Mutations in a minibinder against a MerR family regulator

The target was a MerR family transcriptional regulator from Candidatus Methanollivieraceae, possibly a single domain of it.

Target sequence: MFIRKRSSYPILKVEWEGERLISMQELSFRCKLHPEVIEHYVELDLISPIKYGEKGYLFRESAVDKVRIIQRLRRDLGVNLISAGIILDLLDEIDELKKEVSRLRKMR

Starting binder sequence: SLSAEEQVQAKFDRGEKVSAELFEEFYEEEEKLVEEAEKLLAELKEKAAQGDPKYQKLFKEELVRWLKGEDSETFLAAIEKAIAEVEQ

This is the structural model for those sequences.
Amino acid sequence: MFIRKRSSYPILKVEWEGERLISMQELSFRCKLHPEVIEHYVELDLISPIKYGEKGYLFRESAVDKVRIIQRLRRDLGVNLISAGIILDLLDEIDELKKEVSRLRKMR
Amino acid sequence: SLSAEEQVQAKFDRGEKVSAELFEEFYEEEEKLVEEAEKLLAELKEKAAQGDPKYQKLFKEELVRWLKGEDSETFLAAIEKAIAEVEQ
């Protein structure tokens, strides 16, 4: 399936509000996963594309890390996709709290 | 002389299309790295189950690092070094 539908993709390098966006093909390459898996994650709202164009989905670069984490949670712990999404949200909240603690410790 | 990963990245940098054959070679290379990482984690899990605190600590630390998405090649180099240090 993937082989025939992905023999070649046009590559777009675009920016959205100063942030570099990447194509489905580049996201697939960086995550080392077939695009069909990434498409499934989009359908479940685990990963949110920024723009739909004639060329398909575009993503923020941060999607690379999220896809990789989801795949490892599923593969190595057997976590279903809904639970993987919850874990990602919790990790994001932990990261935000760590940043806030760091800012408070450095405030004068 | 370039690996499949390097060839794919160079094409992305130039805005060129990537063939399905090159993508499949790249995916196969990555799958081998992932399988090796998972094998080493399983071996650590077995050694940790034998009760040695050094392996219990190492398994937990390496599993968390893996689950947080560290690059497969980087992970393999680091975990192999960490195992060698514990076994000495």

Every structure described here, and every gain, loss or lack of change in affinity, was a computational estimate rather than a measurement.

1. The mutation D13->P, in the binder's first helix, lowered predicted affinity relative to the starting design, which remained the parent. D13 had no consistent contact with the target, and the variant could not be placed reliably. Proline lacks the amide hydrogen that a helix uses for hydrogen bonding, so the likely cost was to the binder's own backbone.

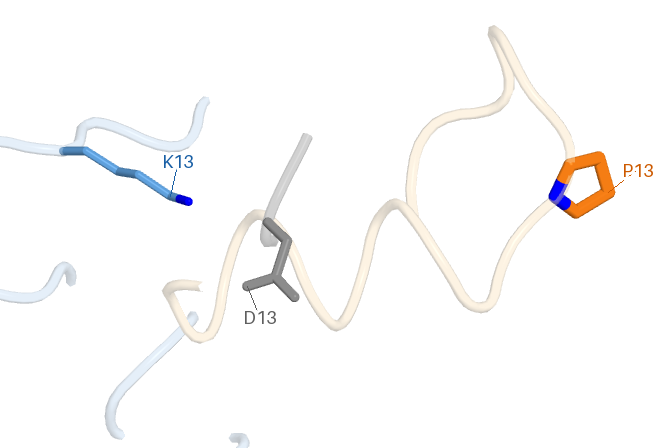
D13->P laid onto the parent's pose near target K13, with the old side chain gray, the new one orange and target residues blue. The close-ups each come from a single predicted structure, whose polar contacts are dashed; some don't hold up in repeat predictions, and the text doesn't count them.

2. With G15->A, in the loop after the first helix, predicted affinity fell. G15 had only grazed target I11, and the variant's binding mode was uncertain. So small a contact hardly explained the loss, but the loop may have needed a backbone conformation that glycine adopts more easily than alanine.

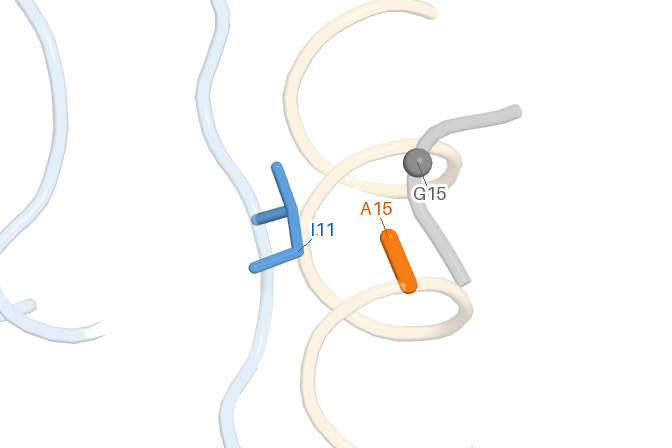
G15->A laid onto the parent's pose beside target I11.

3. F12->N, in the first helix, left predicted affinity about the same. The phenylalanine had lain against Q25, E26 and F29 on a target helix. Asparagine instead hydrogen-bonded to Q25 and E26 and touched target I11. Polar contacts apparently made up for the lost aromatic packing, but with no net gain the parent was kept.

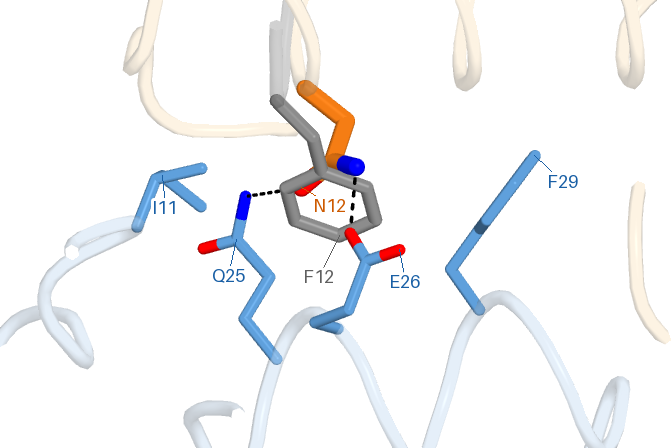
F12->N with target I11, Q25, E26 and F29.

4. Predicted affinity was lower when E24->T and Y27->T were made together in the second helix. E24 had merely brushed target H34, whereas Y27 had rested on the target's K32–H34 loop and hydrogen-bonded to S28 and the L33 backbone. No dependable model of the complex emerged. Threonine is short and a poor helix former, and the loss of the tyrosine was the more plausible cause, although the mutations were not separated.

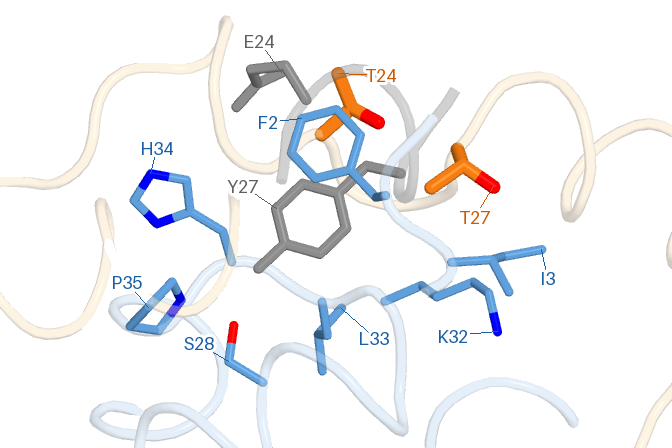
E24->T and Y27->T with target residues including S28, K32, L33 and H34.

5. L67->F, in the third helix, raised predicted affinity. Leucine had packed against target R72, L73 and L77, and phenylalanine kept all three while also reaching D76. The larger ring probably covered more of this patch, which is built from two leucines and the hydrocarbon parts of charged side chains. Although binder Y27 lost its contact with target H34, this variant became the parent.

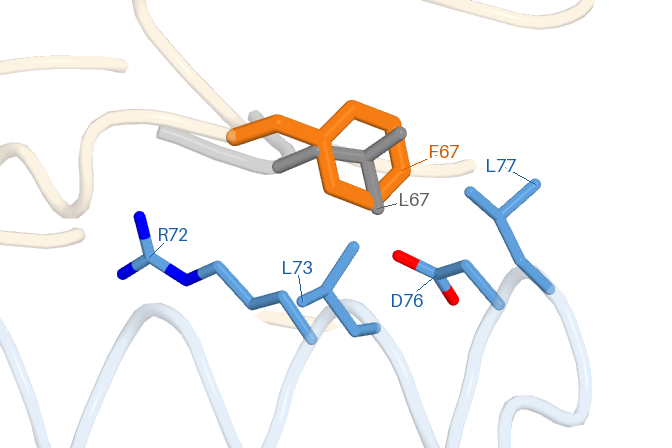
L67->F with target R72, L73, D76 and L77.

6. Predicted affinity fell with Y27->W in the second helix. In the parent, the tyrosine lay against target K32; with tryptophan, the binder's placement was unresolved. The bulkier double ring may have fitted poorly beside the target loop, which suggested that aromatic character alone was not enough here.

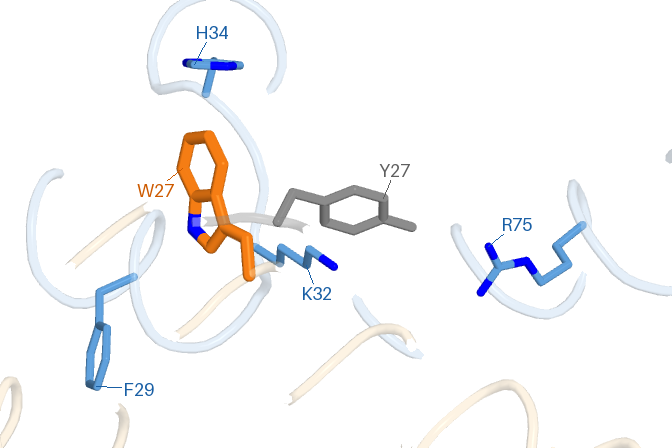
Y27->W with target F29, K32, H34 and R75.

7. The third-helix variant W66->F had lower predicted affinity. Both residues packed against target R72 and hydrogen-bonded to it through the backbone, but only tryptophan also bonded to target D76. Its indole NH can donate a hydrogen bond to a carboxylate, and phenylalanine has no such group. That missing bond was the likeliest reason for the decline.

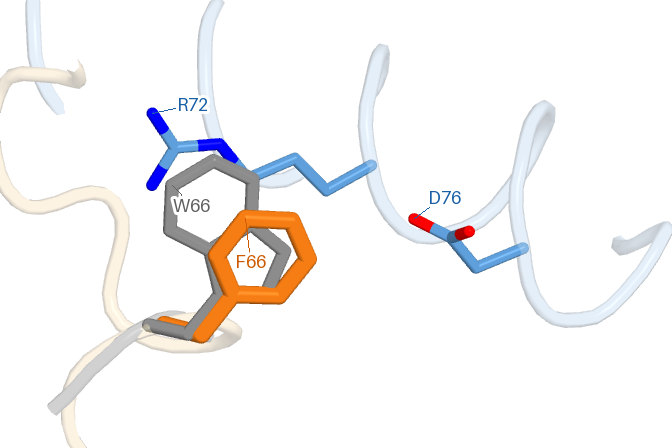
W66->F with target R72 and D76, the parent laid onto the variant's pose.

8. E30->Y, in the second helix, made predicted affinity fall sharply. The glutamate had lain against target K32, with which it had also formed a salt bridge in the starting design. The variant settled into no convincing pose. Tyrosine removed a negative charge next to the lysine and added bulk, and either change could have disturbed the fit.

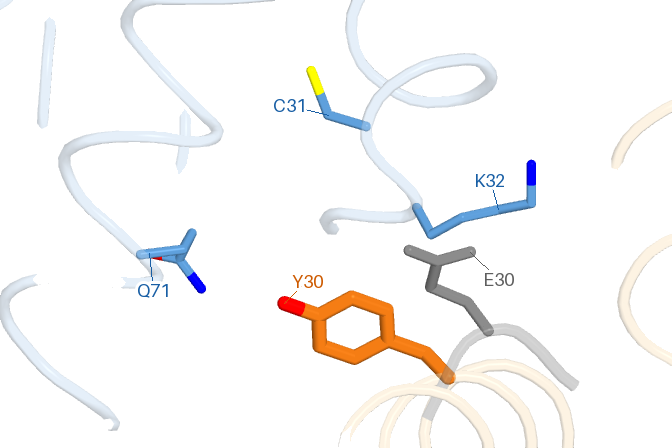
E30->Y laid onto the parent's pose near target C31, K32 and Q71.

9. Predicted affinity rose with Q9->R in the first helix. Glutamine had packed against target F29, and arginine preserved that contact while adding a salt bridge to target E26. Its long side chain seemed well suited to a spot where an aromatic ring and an acid lie one helical turn apart. The mutation was carried forward alongside F67.

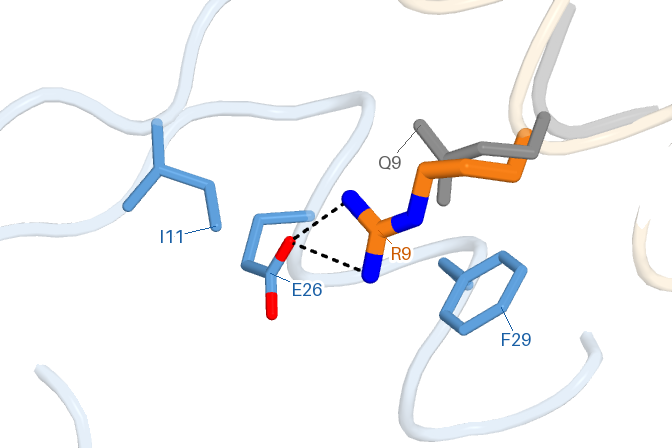
Q9->R with target I11, E26 and F29.

10. For E30->H, predicted affinity was far lower. The binder was modelled in a different pose, in which residue 30 had left target K32 to touch target L90 and I94 and hydrogen-bond to E93. These contacts reflected a changed binding mode rather than additions to the original interface. Like tyrosine, histidine put a ring in place of the acid, and presumably could not complement the lysine.

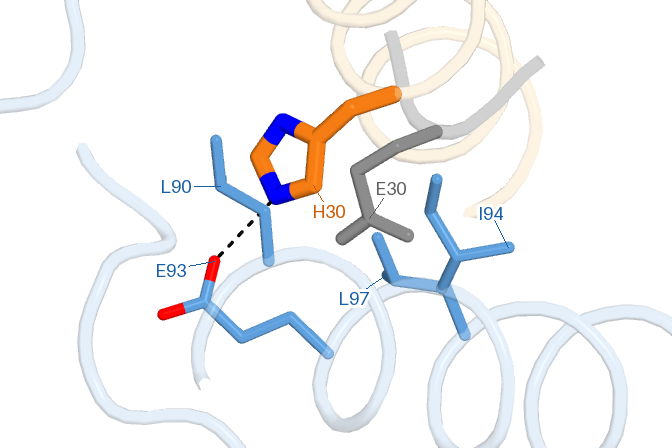
E30->H with target L90, E93, I94 and L97, the parent laid onto the variant's pose.

11. Combining E30->A in the second helix with F67->Y in the third brought a large fall in predicted affinity. E30 had contacted target K32, and F67 had covered target R72, L73, D76 and L77; the variant had no trustworthy pose. Alanine removed the charge without adding bulk, while tyrosine brought a hydroxyl to a partly hydrophobic patch. The result agreed with a need for acid at position 30, but could not be assigned to either mutation.

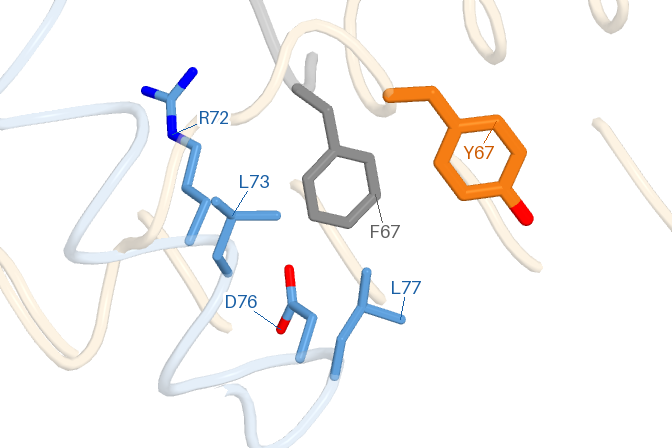
F67->Y laid onto the parent's pose with target R72, L73, D76 and L77.

12. D71->Y, in the loop between the third and fourth helices, lowered predicted affinity greatly. The aspartate, which had paired with target K32 in the starting design, formed a salt bridge with target R68 in the parent. A large neutral ring could make neither ion pair, which may be why the variant found no well-defined position on the target.

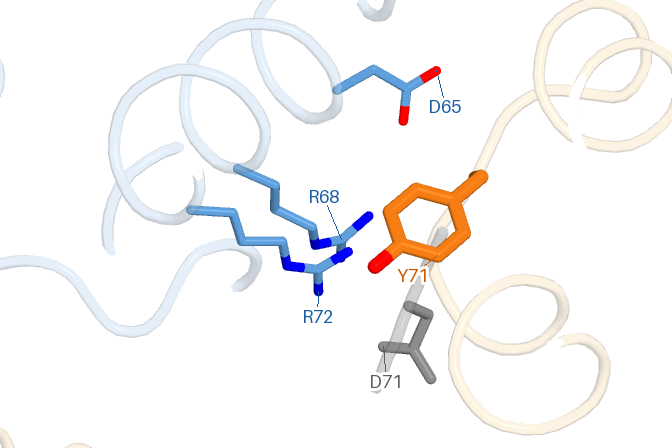
D71->Y laid onto the parent's pose near target D65, R68 and R72.

13. In the same loop, G69->F together with E70->Y gave much lower predicted affinity. The backbone of G69 had hydrogen-bonded to target R68, and that of E70 to target R72. The double variant could not be modelled reliably in complex. Two rings may have crowded or reshaped a loop that approached the target through its main chain, though their separate effects were unknown.

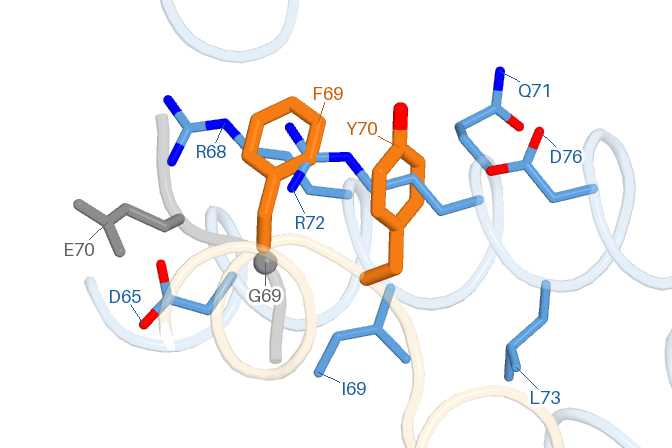
G69->F and E70->Y laid onto the parent's pose near target residues including R68, I69 and R72.

14. Predicted affinity also fell steeply with E70->Q alone, and the pose became uncertain. The parent's hydrogen bond to target R72 used the backbone, which glutamine retains, so that contact did not explain the result. Because the two side chains are nearly the same size, the negative charge may have mattered, perhaps through general attraction to the nearby target arginines.

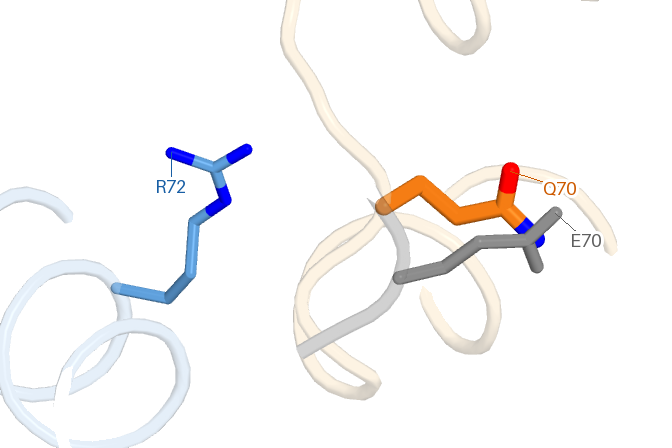
E70->Q beside target R72.

15. With F12->L in the first helix and S72->T in the fourth, predicted affinity was higher. In the parent, F12 had contacted target Q25, S28, F29 and P35; leucine touched only Q25 and F29. Threonine kept serine's hydrogen bond to target R72. Elsewhere, binder V8 gained contact with target F29, and binder Y27 with target L33 and H34, while binder V18 lost a backbone bond to H34 and binder F23 left K32 and L33. The binder may have settled slightly differently, but neither mutation could be credited alone. Both entered the new parent.

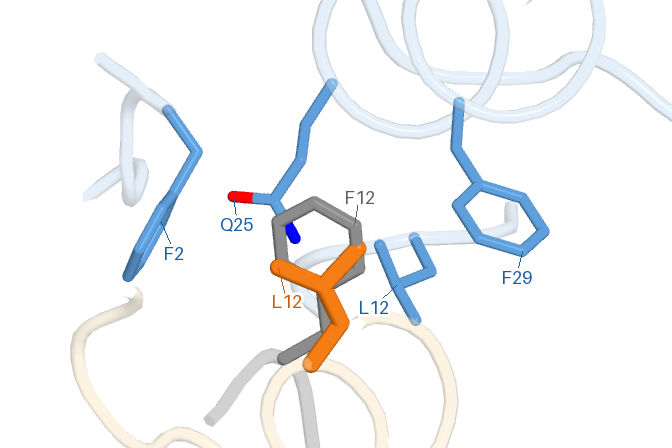
F12->L with target F2, L12, Q25 and F29, the parent laid onto the variant's pose.

16. D13->F, in the first helix, made no appreciable difference to predicted affinity and was not retained. Unlike the aspartate, the ring packed against target Q25 and E26, and binder V18 and F23 regained their earlier contacts. However, the salt bridge from binder R9 to target E26 disappeared, as did binder V8's contact with target F29 and binder Y27's with target L33. Gains and losses apparently cancelled. The aspartate thus seemed dispensable, consistent with proline having acted on the backbone.

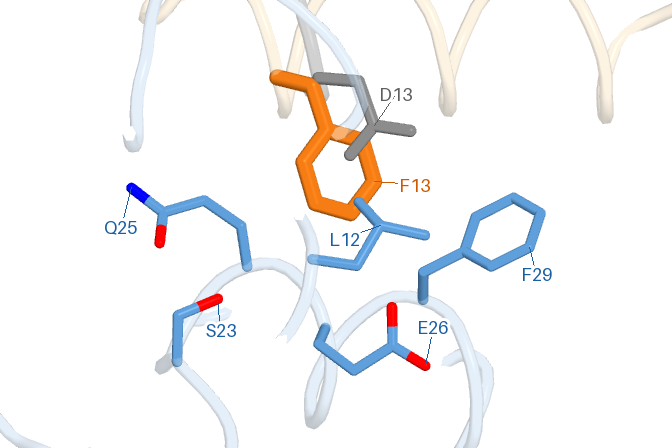
D13->F with target residues including Q25, E26 and F29, the parent laid onto the variant's pose.

17. A large fall in predicted affinity followed the loop mutation G69->Q. Glycine had made a backbone hydrogen bond to target R68, and the glutamine variant yielded no credible pose. Since even a flexible polar side chain was costly, the position probably depended on glycine's small size or its conformational freedom.

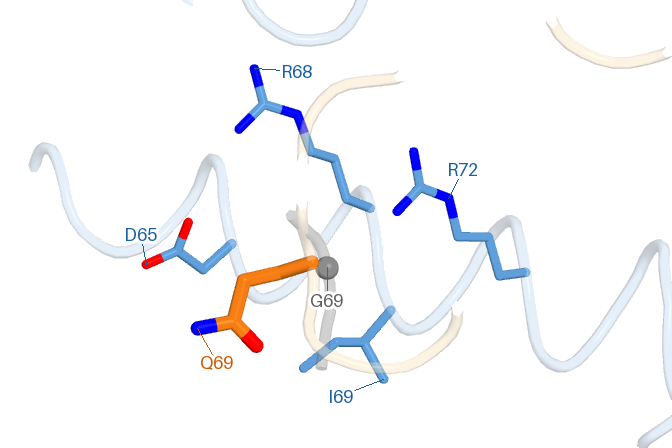
G69->Q with target D65, R68, I69 and R72.

18. K68->F, at the end of the third helix, and the adjacent G69->W together left predicted affinity far lower. Binder K68 had been close to the like charge of target K98, and G69 had bonded to target R68 through its backbone. The variant's pose was indeterminate. Any relief of repulsion may have been masked by the loss of glycine, so the effect of K68->F itself remained unknown.

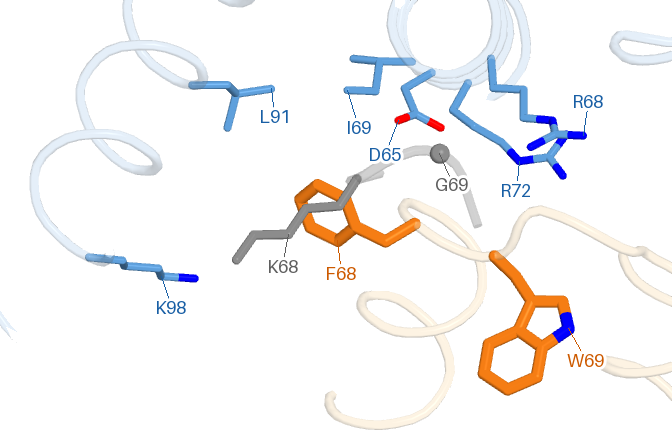
K68->F and G69->W with target residues including R68, R72 and K98.

The best design was variant 15, which carried Q9->R, F12->L, L67->F and S72->T. Its predicted affinity was far higher than that of the starting design, and its interface was modelled with confidence.

Final binder sequence: SLSAEEQVRAKLDRGEKVSAELFEEFYEEEEKLVEEAEKLLAELKEKAAQGDPKYQKLFKEELVRWFKGEDTETFLAAIEKAIAEVEQ

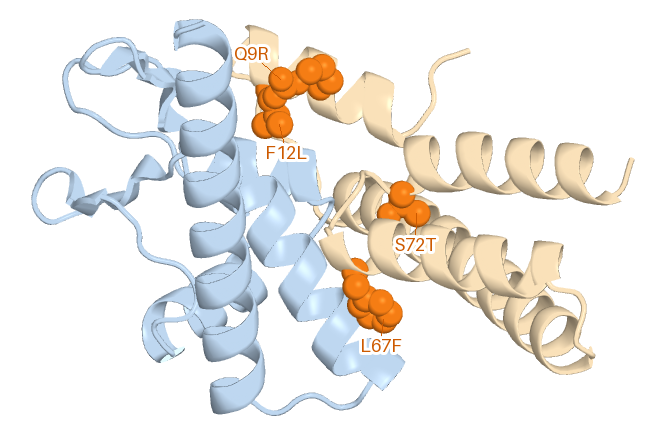
The final complex, with the target pale blue, the binder pale orange and the side chains that differ from the start shown as orange spheres.

The predictions favored a binder that paired hydrophobic packing with complementary charge. Around target F29, binder V8, L12 and F26 supplied nonpolar surface, and arginine at position 9 both touched the ring and paired with target E26. Position 12 tolerated quite different side chains. Target K32 was met by binder E5 and E30, and every variant lacking E30 had much lower predicted affinity. Tyrosine was preferred to tryptophan at binder position 27, against the neighboring target loop.

On the target's R68–L77 stretch, the models favored tryptophan at binder position 66, to hydrogen-bond to D76, and phenylalanine at 67, to cover L73 and L77. The following binder loop did best with glycine at 69 and acids at 70 and 71, facing target R68 and R72, while a hydroxyl side chain at binder position 72 bonded to target R72. Binder E31, V34 and E38 met target R75, although none was varied. The changes the predictions disfavored were removing the acids at 30, 70 or 71, replacing the loop glycines at 15 or 69, and putting proline into the first helix.